The target is a DUF370 domain-containing protein from Bacillaceae, and the starting design is an antibody Fv that the prediction cannot place on it with confidence. Structures and outcomes here are computed rather than measured, with the effect of each replacement inferred from the predicted interface.

Target: MYLHIGEDILVKTDEVIAILDKQILQSSFIMREFLDRKKEMTVNLAKGSIKSIVVTNKHIYYSPLASVTLKKRSQQKTILINGS

Starting design: VH: QVQLVQSGAEVKKPGASVKVSCKASGYDISHHELSWVRQAPGQGIEWMGWILPKFDVANYAQKVQGRVTMTTDRSTSTAYMDLRSLRSDDTAVYYCARLNNHGSFYYDDDDDEAVWGQGTTVTVSS VL: DVVMTQSPLSLPVTLGQPASISCRSSQSLLLSSGNNNLNWFQQRPGQSPRRLIYKASNRDSGVPDRFSGSGSGTDFTLKISRVEAEDVGFYYCMQDLQPPYTFGGGTKVEIK

Predicted structure:
Amino acid sequence: MYLHIGEDILVKTDEVIAILDKQILQSSFIMREFLDRKKEMTVNLAKGSIKSIVVTNKHIYYSPLASVTLKKRSQQKTILINGS
Amino acid sequence: QVQLVQSGAEVKKPGASVKVSCKASGYDISHHELSWVRQAPGQGIEWMGWILPKFDVANYAQKVQGRVTMTTDRSTSTAYMDLRSLRSDDTAVYYCARLNNHGSFYYDDDDDEAVWGQGTTVTVSS
Amino acid sequence: DVVMTQSPLSLPVTLGQPASISCRSSQSLLLSSGNNNLNWFQQRPGQSPRRLIYKASNRDSGVPDRFSGSGSGTDFTLKISRVEAEDVGFYYCMQDLQPPYTFGGGTKVEIK
Repeated sequence: MYLHIGEDILVKTDEVIAILDKQILQSSFIMREFLDRKKEMTVNLAKGSIKSIVVTNKHIYYSPLASVTLKKRSQQKTILINGS
Repeated sequence: QVQLVQSGAEVKKPGASVKVSCKASGYDISHHELSWVRQAPGQGIEWMGWILPKFDVANYAQKVQGRVTMTTDRSTSTAYMDLRSLRSDDTAVYYCARLNNHGSFYYDDDDDEAVWGQGTTVTVSS
Repeated sequence: DVVMTQSPLSLPVTLGQPASISCRSSQSLLLSSGNNNLNWFQQRPGQSPRRLIYKASNRDSGVPDRFSGSGSGTDFTLKISRVEAEDVGFYYCMQDLQPPYTFGGGTKVEIK
């Protein structure tokens, strides 16, 4: 199963560790330190404002899509399998 | 060369608002955390908050929470600090500053240059 | 909030002599990475502050080597090995471990 996270990028739903709202950065210094240490793993998908952060085991994605939207998509069993 | 250039001095009455601008050059304003601080006459330095422009997320010091808004306009490379409901104890020199590079964590950019604007004097008098 | 306490508040010095400024934080600024989130700023009369030292001991670009920072955890020191006339002004420590970023009360260095 795949989750669309912006810029036509798909991630496997079972590889997603967390979907975070941008507002976490306002109050969570621990999260800011984590993201800073993982800077080499980051992929910025937003041309404008970043609205959410998608953490996987291999990459951290800065997504232009709202965290609520992504969380709803990941909780819905959306199957992206070709005609089988 | 990173540079921050601020708008000119302001004289305001209590209850008014002030909006100080801070134009960045030599870097993309959206790449770094930008802080606002102030210094009352003959006093030390007080941190007011920061903005992470790419996220449009801010953290405001409790003392000014509810009265301050920090924003950026990437198209003009300008940050703004809007302080409302002014009081006489808001009289200070206001600075925009890059104090560290914590706000660059989403780019592959190790620029750790600290830079302060020239300051903007705001006088609040009845 | 992390409270930063500087001493002395006023430091009259003779030109060419050393100066030492102490900064104490209410909690450790040392991260598990080994970095101390402590900065020193200089503010010359009528000017904006500038950073001298970051991460407790690293001199910023263009800062003379007569300035050095030391310390770890909660106790930090800024030293000027030989004070020059241009060193007159206020010196502030600042923690950037966590918001709100907090400054020490400042130390006025002046020539006696």

Numbering is sequential along each chain. Binder residues are marked VH or VL, and unmarked residues belong to the target.

## Variant 1: VH 57 and 58

VH V57W and VH A58T, both in CDR-H2, give a poorer predicted binder than the start. They add a bulky aromatic ring and a hydroxyl group, but neither design has a reliable pose, so contacts cannot explain the difference. The start remains the running best.

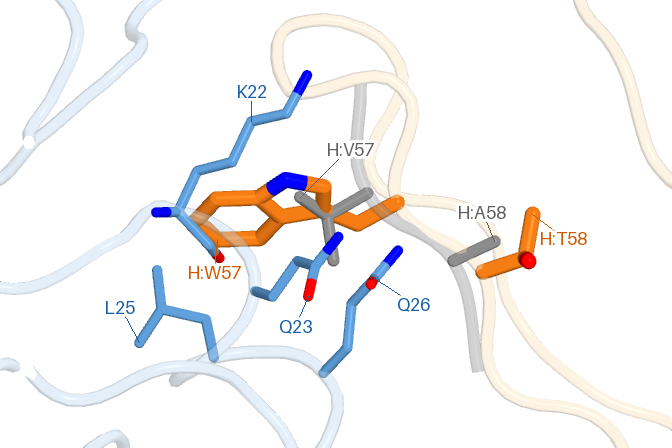
VH V57W and VH A58T with target K22, Q23, L25 and Q26; in the close-ups, old side chains are gray, new ones orange and target residues blue. Only one of the repeated predictions is pictured each time, with dashes for its possible hydrogen bonds; the text counts only contacts that most of the models share.

## Variant 2: VH 58 and VL 37

With VH A58T and VL N37Y, predicted affinity rises. A defined pose appears, in which the VH T58 backbone hydrogen-bonds to Q26 and VL Y37, in CDR-L1, grazes E33, both on the target's helical surface. Neither replacement is tested alone, so the credit cannot be divided. Both enter the running best.

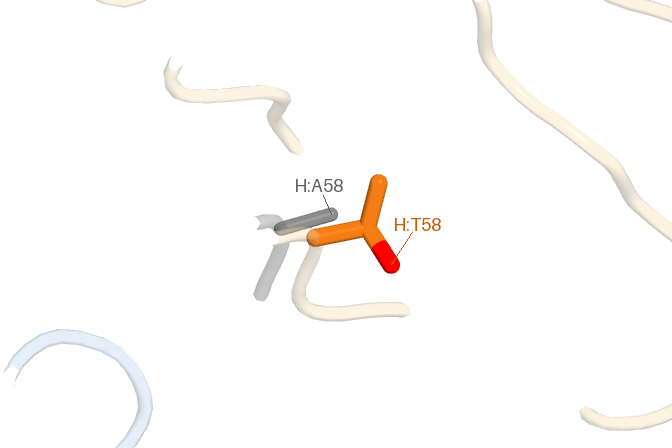
VH A58T, with no target residue near enough to be drawn.

## Variant 3: VL 99

VL P99D, in CDR-L3, is expected to make a much weaker binder. The proline has no consistent target contact, yet the pose becomes uncertain without it. Contacts do not explain this, though a change in loop shape or charge might. Proline stays.

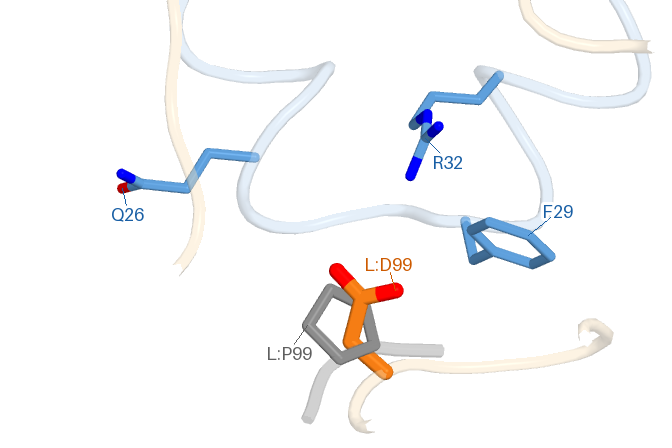
VL P99D with target Q26, F29 and R32.

## Variant 4: VH 52 and VL 31

VH L52Q with VL L31F comes out far behind in the prediction and is dropped. In the running best, VH L52 lies against L25 and VL L31 against E33; the variant has no dependable placement. Either the polar glutamine at a hydrophobic contact or the larger phenylalanine could be responsible.

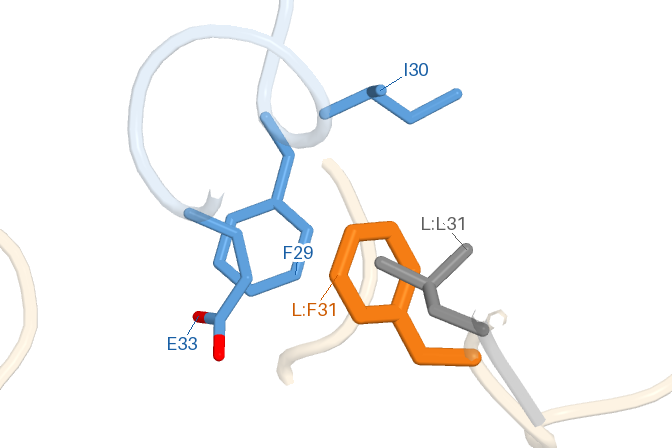
VL L31F with target F29, I30 and E33.

## Variant 5: VH 109 and VL 31

VH D109W and VL L31I are together predicted to bind much more weakly, and neither is kept. The backbone hydrogen bond from VH D109, in CDR-H3, to K39 and the VL L31 contact with E33 disappear with the pose. Tryptophan removes a negative charge near a lysine, while isoleucine moves the side-chain branch toward the backbone. Either might disturb the fit.

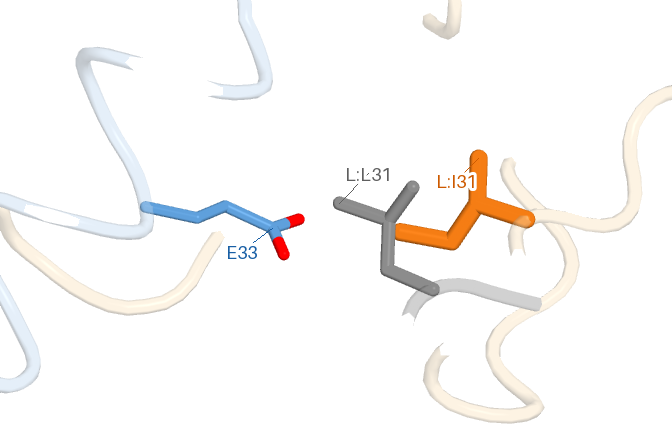
VL L31I with target E33.

## Variant 6: VH 56 and 57

With VH D56K and VH V57T, predicted affinity falls sharply. Beforehand, VH D56 brushes K22 and VH V57 rests against K22 and Q26; afterward, the placement is uncertain. The new lysine may repel K22, and threonine offers less nonpolar surface than valine. The running best is unchanged.

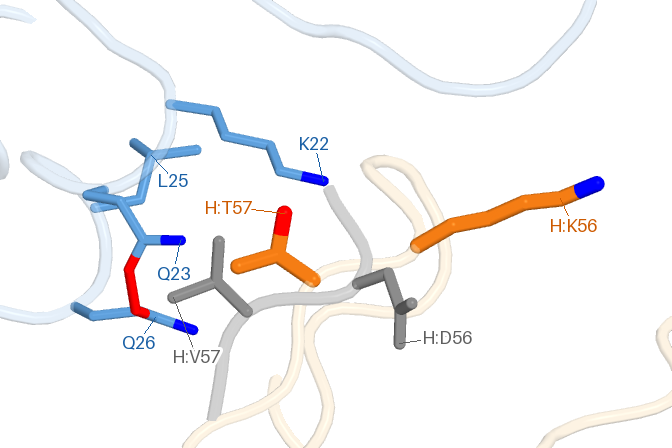
VH D56K and VH V57T with target K22, Q23, L25 and Q26.

## Variant 7: VL 33

VL S33N alone gives a much poorer predicted binder and is discarded. The serine, in CDR-L1, hydrogen-bonds to E33, whereas the asparagine variant has no settled pose. Asparagine can also donate a hydrogen bond, so the small size and geometry of serine probably matter.

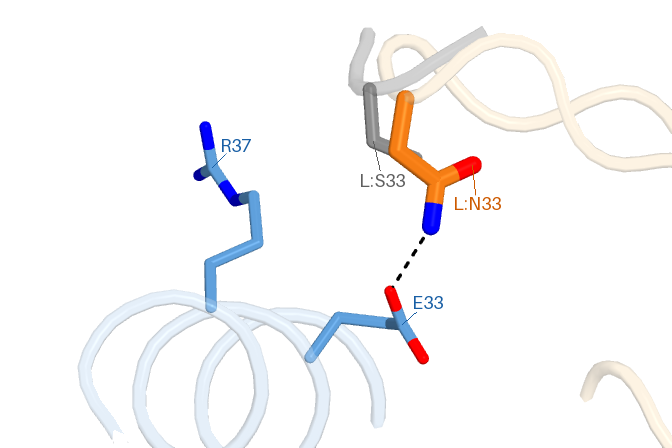
VL S33N with target E33 and R37.

## Variant 8: VH 105 and VL 33

The pair VH F105I and VL S33D is expected to be a far weaker binder and is not retained. VH F105, in CDR-H3, nestles among L25, L35, D36 and Y62, and VL S33 bonds to E33. The variant, which cannot be placed reliably, both removes the ring and puts a carboxylate where it could repel E33.

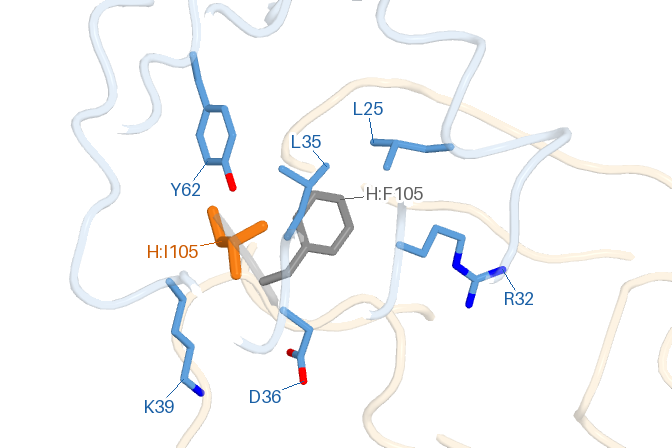
VH F105I with target L25, R32, L35, D36, K39 and Y62.

## Variant 9: VH 105

VH F105V by itself falls far behind in the prediction. The contacts with L25, L35, D36 and Y62 give way to an uncertain pose. Valine, like isoleucine, is hydrophobic but smaller and branched, which suggests that this site needs the reach and flat face of a ring. Phenylalanine stays.

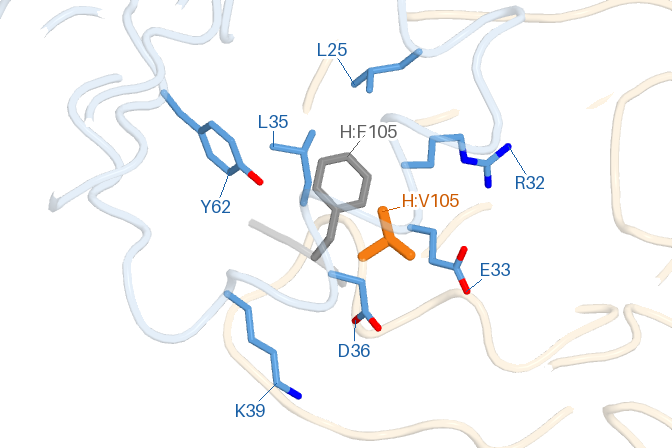
VH F105V with target L25, R32, E33, L35, D36, K39 and Y62.

## Variant 10: VH 106 and 109

Combining VH Y106A and VH D109Q lowers predicted affinity steeply, and both are set aside. No clear pose replaces the one in which VH Y106 leans on I50 and Y62 and the VH D109 backbone bonds to K39. Losing the ring is a plausible cause, but so is losing the charge, as in variant 5.

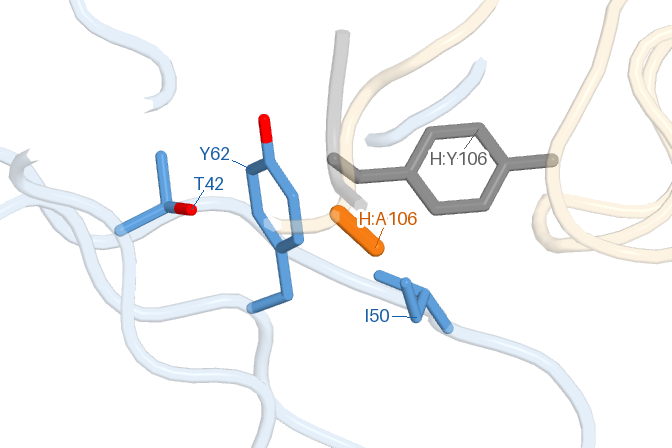
VH Y106A with target T42, I50 and Y62.

## Variant 11: VH 57 and 102

VH V57Q plus VH H102E is predicted to bind far more weakly and is dropped. VH V57 normally meets K22 and Q26, while VH H102 only skims R32. Glutamate might be expected to pair with that arginine, but no reliable pose emerges. Every replacement of VH V57 so far comes with a partner, so its own role is unresolved.

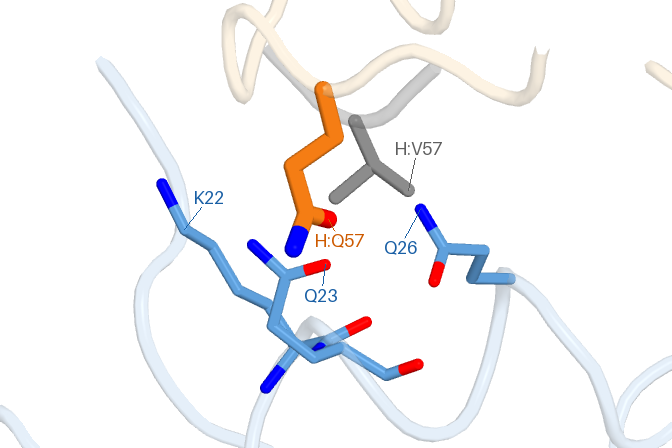
VH V57Q, laid onto the earlier design's pose, with target K22, Q23 and Q26.

## Variant 12: VL 33 and 101

VL S33W and VL Y101F yield a much poorer predicted binder, leaving the running best as it is. The VL S33 hydrogen bond to E33 and the marginal VL Y101 contact with R32 go with the pose. Both replacements remove a hydroxyl, and the bulk of tryptophan fits the idea that VL 33 needs a small donor.

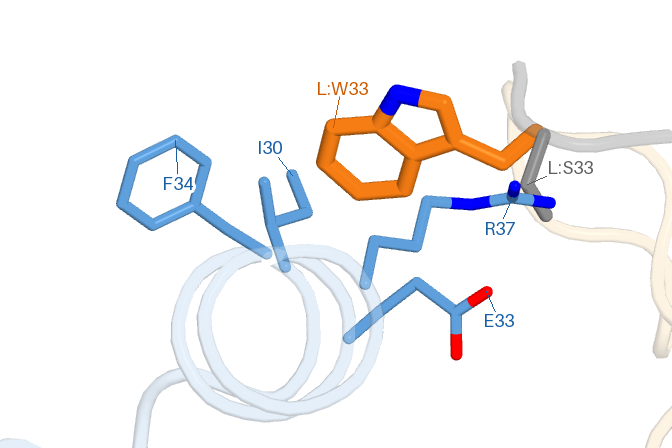
VL S33W with target I30, E33, F34 and R37.

## Variant 13: VH 54

VH K54M, in CDR-H2, comes out ahead in the prediction and joins the running best. The lysine hydrogen-bonds to the backbone of K47 and G48 and lies against I50. Methionine gives up those two bonds, keeps the I50 contact and a backbone-to-backbone bond with it, and also reaches Y62. An uncharged, flexible side chain appears to suit this hydrophobic patch better.

CDR-H3 adjusts too. VH H102 gains contact with D36 as VH F105 loses it, the VH F105 backbone bonds to Y62, and VH Y106 meets T42.

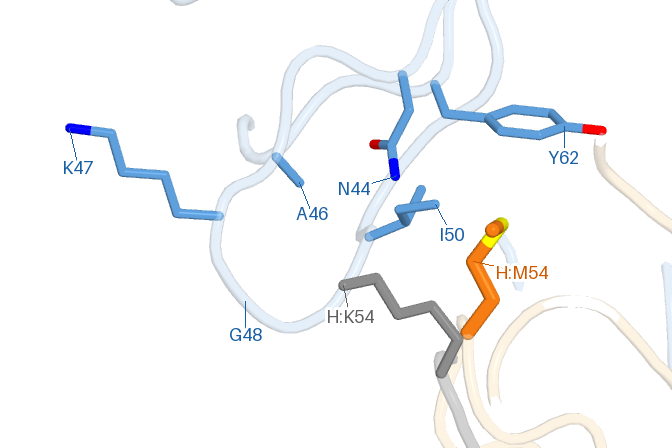
VH K54M with target N44, A46, K47, G48, I50 and Y62.

## Variant 14: VH 55

With VH F55K, predicted affinity drops sharply, so phenylalanine stays. Its backbone bonds to K22, and its ring sits among K22, L25, I50, I53 and Y62, where helix, loop and strands meet. The lysine variant has no stable placement, probably because a positive charge suits neither this largely hydrophobic pocket nor K22.

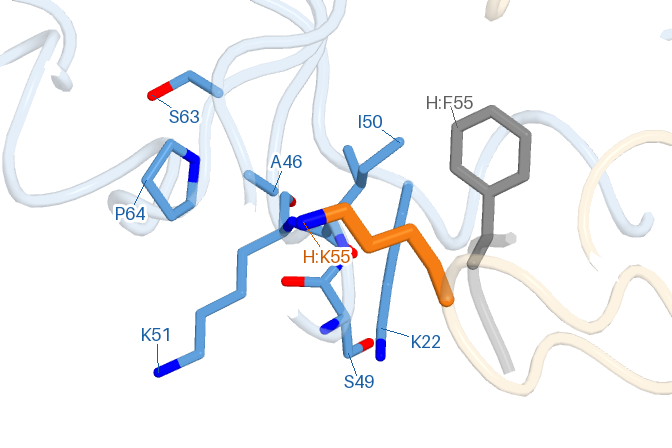
VH F55K, laid onto the earlier design's pose, with target K22, A46, S49, I50, K51, S63 and P64.

## Variant 15: VH 52 and 55

VH L52G with VH F55Y is expected to be a much weaker binder and is discarded. The VH L52 contacts with L25 and R32 vanish with the pose, as do those of VH F55. Glycine removes a side chain and may loosen the loop, while tyrosine brings a hydroxyl to the pocket. Their effects cannot be separated.

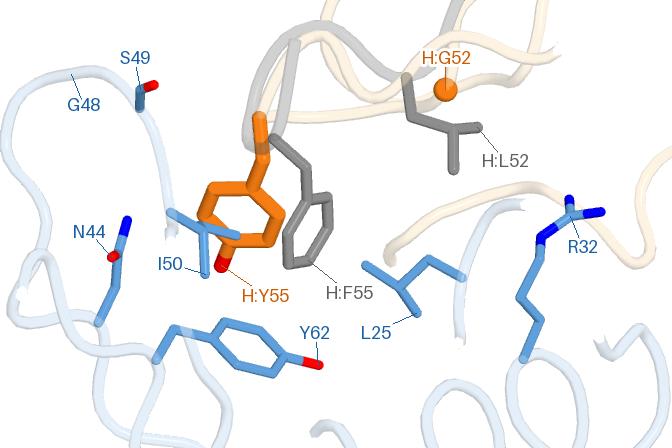
VH L52G and VH F55Y with target L25, R32, N44, G48, S49, I50 and Y62.

## Variant 16: VH 55 and VL 35

VH F55D and VL N35R together trail far behind in the prediction, and neither is kept. Neither the VH F55 pocket contacts nor the VL N35 hydrogen bond to E33 can be traced in the uncertain pose. The new charges complement K22 and E33 in principle, but the pocket probably disfavors charge of either sign, and arginine may be too long.

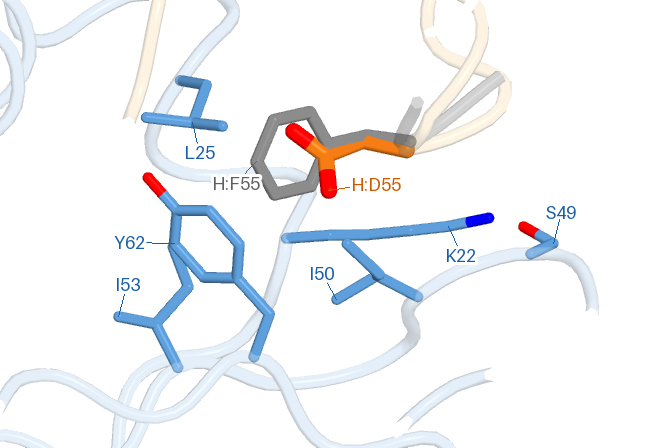
VH F55D, laid onto the earlier design's pose, with target K22, L25, S49, I50, I53 and Y62.

## Variant 17: VH 107 and VL 99

VH Y107P with VL P99D is predicted to bind more tightly, and both are carried forward. VH Y107 contacts E40, whereas proline meets both K39 and E40 and may stiffen CDR-H3. VL P99, by now resting on F29, becomes an aspartate that forms a salt bridge with R32.

VH W50 gains contact with R32, and VH S104 hydrogen-bonds to K39 and, through its backbone, to D36. Packing is lost between VH L52 and R32, VH F105 and Y62, and VH Y106 and T42. Since VL P99D alone fares badly in variant 3, its effect seems to depend on context, here VH M54 and VH P107.

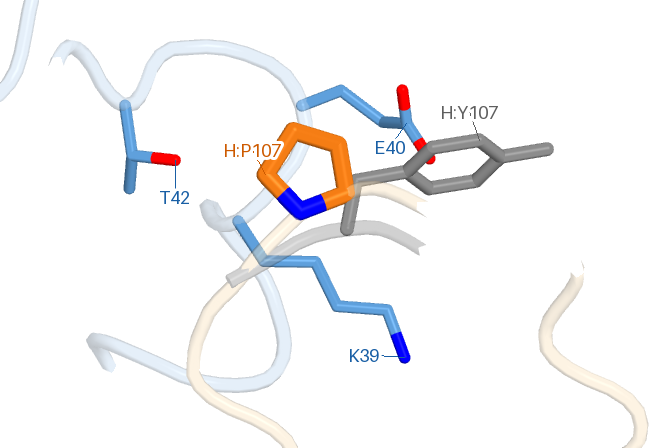
VH Y107P with target K39, E40 and T42.

## What the predictions favor

Variant 17 is the best design overall, a far better predicted binder than the start, with a confidently modelled interface. It carries VH K54M, A58T and Y107P, and VL N37Y and P99D.

Final design: VH: QVQLVQSGAEVKKPGASVKVSCKASGYDISHHELSWVRQAPGQGIEWMGWILPMFDVTNYAQKVQGRVTMTTDRSTSTAYMDLRSLRSDDTAVYYCARLNNHGSFYPDDDDDEAVWGQGTTVTVSS VL: DVVMTQSPLSLPVTLGQPASISCRSSQSLLLSSGNNYLNWFQQRPGQSPRRLIYKASNRDSGVPDRFSGSGSGTDFTLKISRVEAEDVGFYYCMQDLQDPYTFGGGTKVEIK

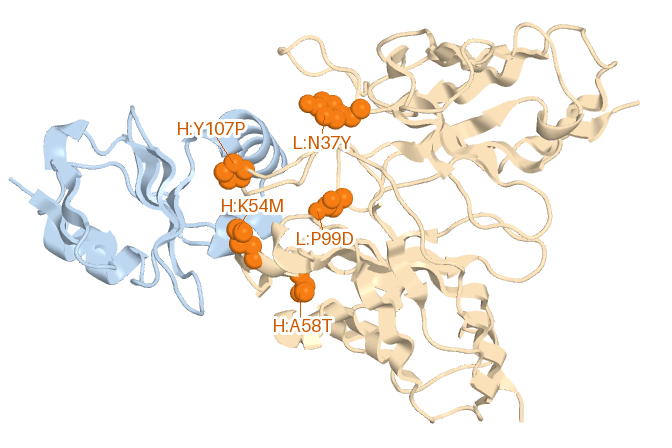
The final complex, with the target pale blue, the binder pale orange and side chains that differ from the start as orange spheres.

The predictions favor hydrophobic cover for L25, L35, I50, I53 and Y62. Single replacements support phenylalanine at VH 55 and VH 105 and methionine at VH 54, while VH L52 adds contact with L25.

Along the helical surface, they favor a mix of packing and well-placed polar groups. VH W50, V57, T58 and N59 surround Q26, and VH H102, VL Y37 and VL L97 cover F29. E33 suits hydroxyl donors, with serine preferred at VL 33 and tyrosine bonding from VL 37. VH S104 and P107 engage K39, and R32 accepts an aspartate at VL 99, though only in the final context.

They disfavor charge at VH 55, small branched side chains at VH 105 and larger ones at VL 33. Charges that merely look complementary call for caution, because the variants that introduce them mostly fall behind.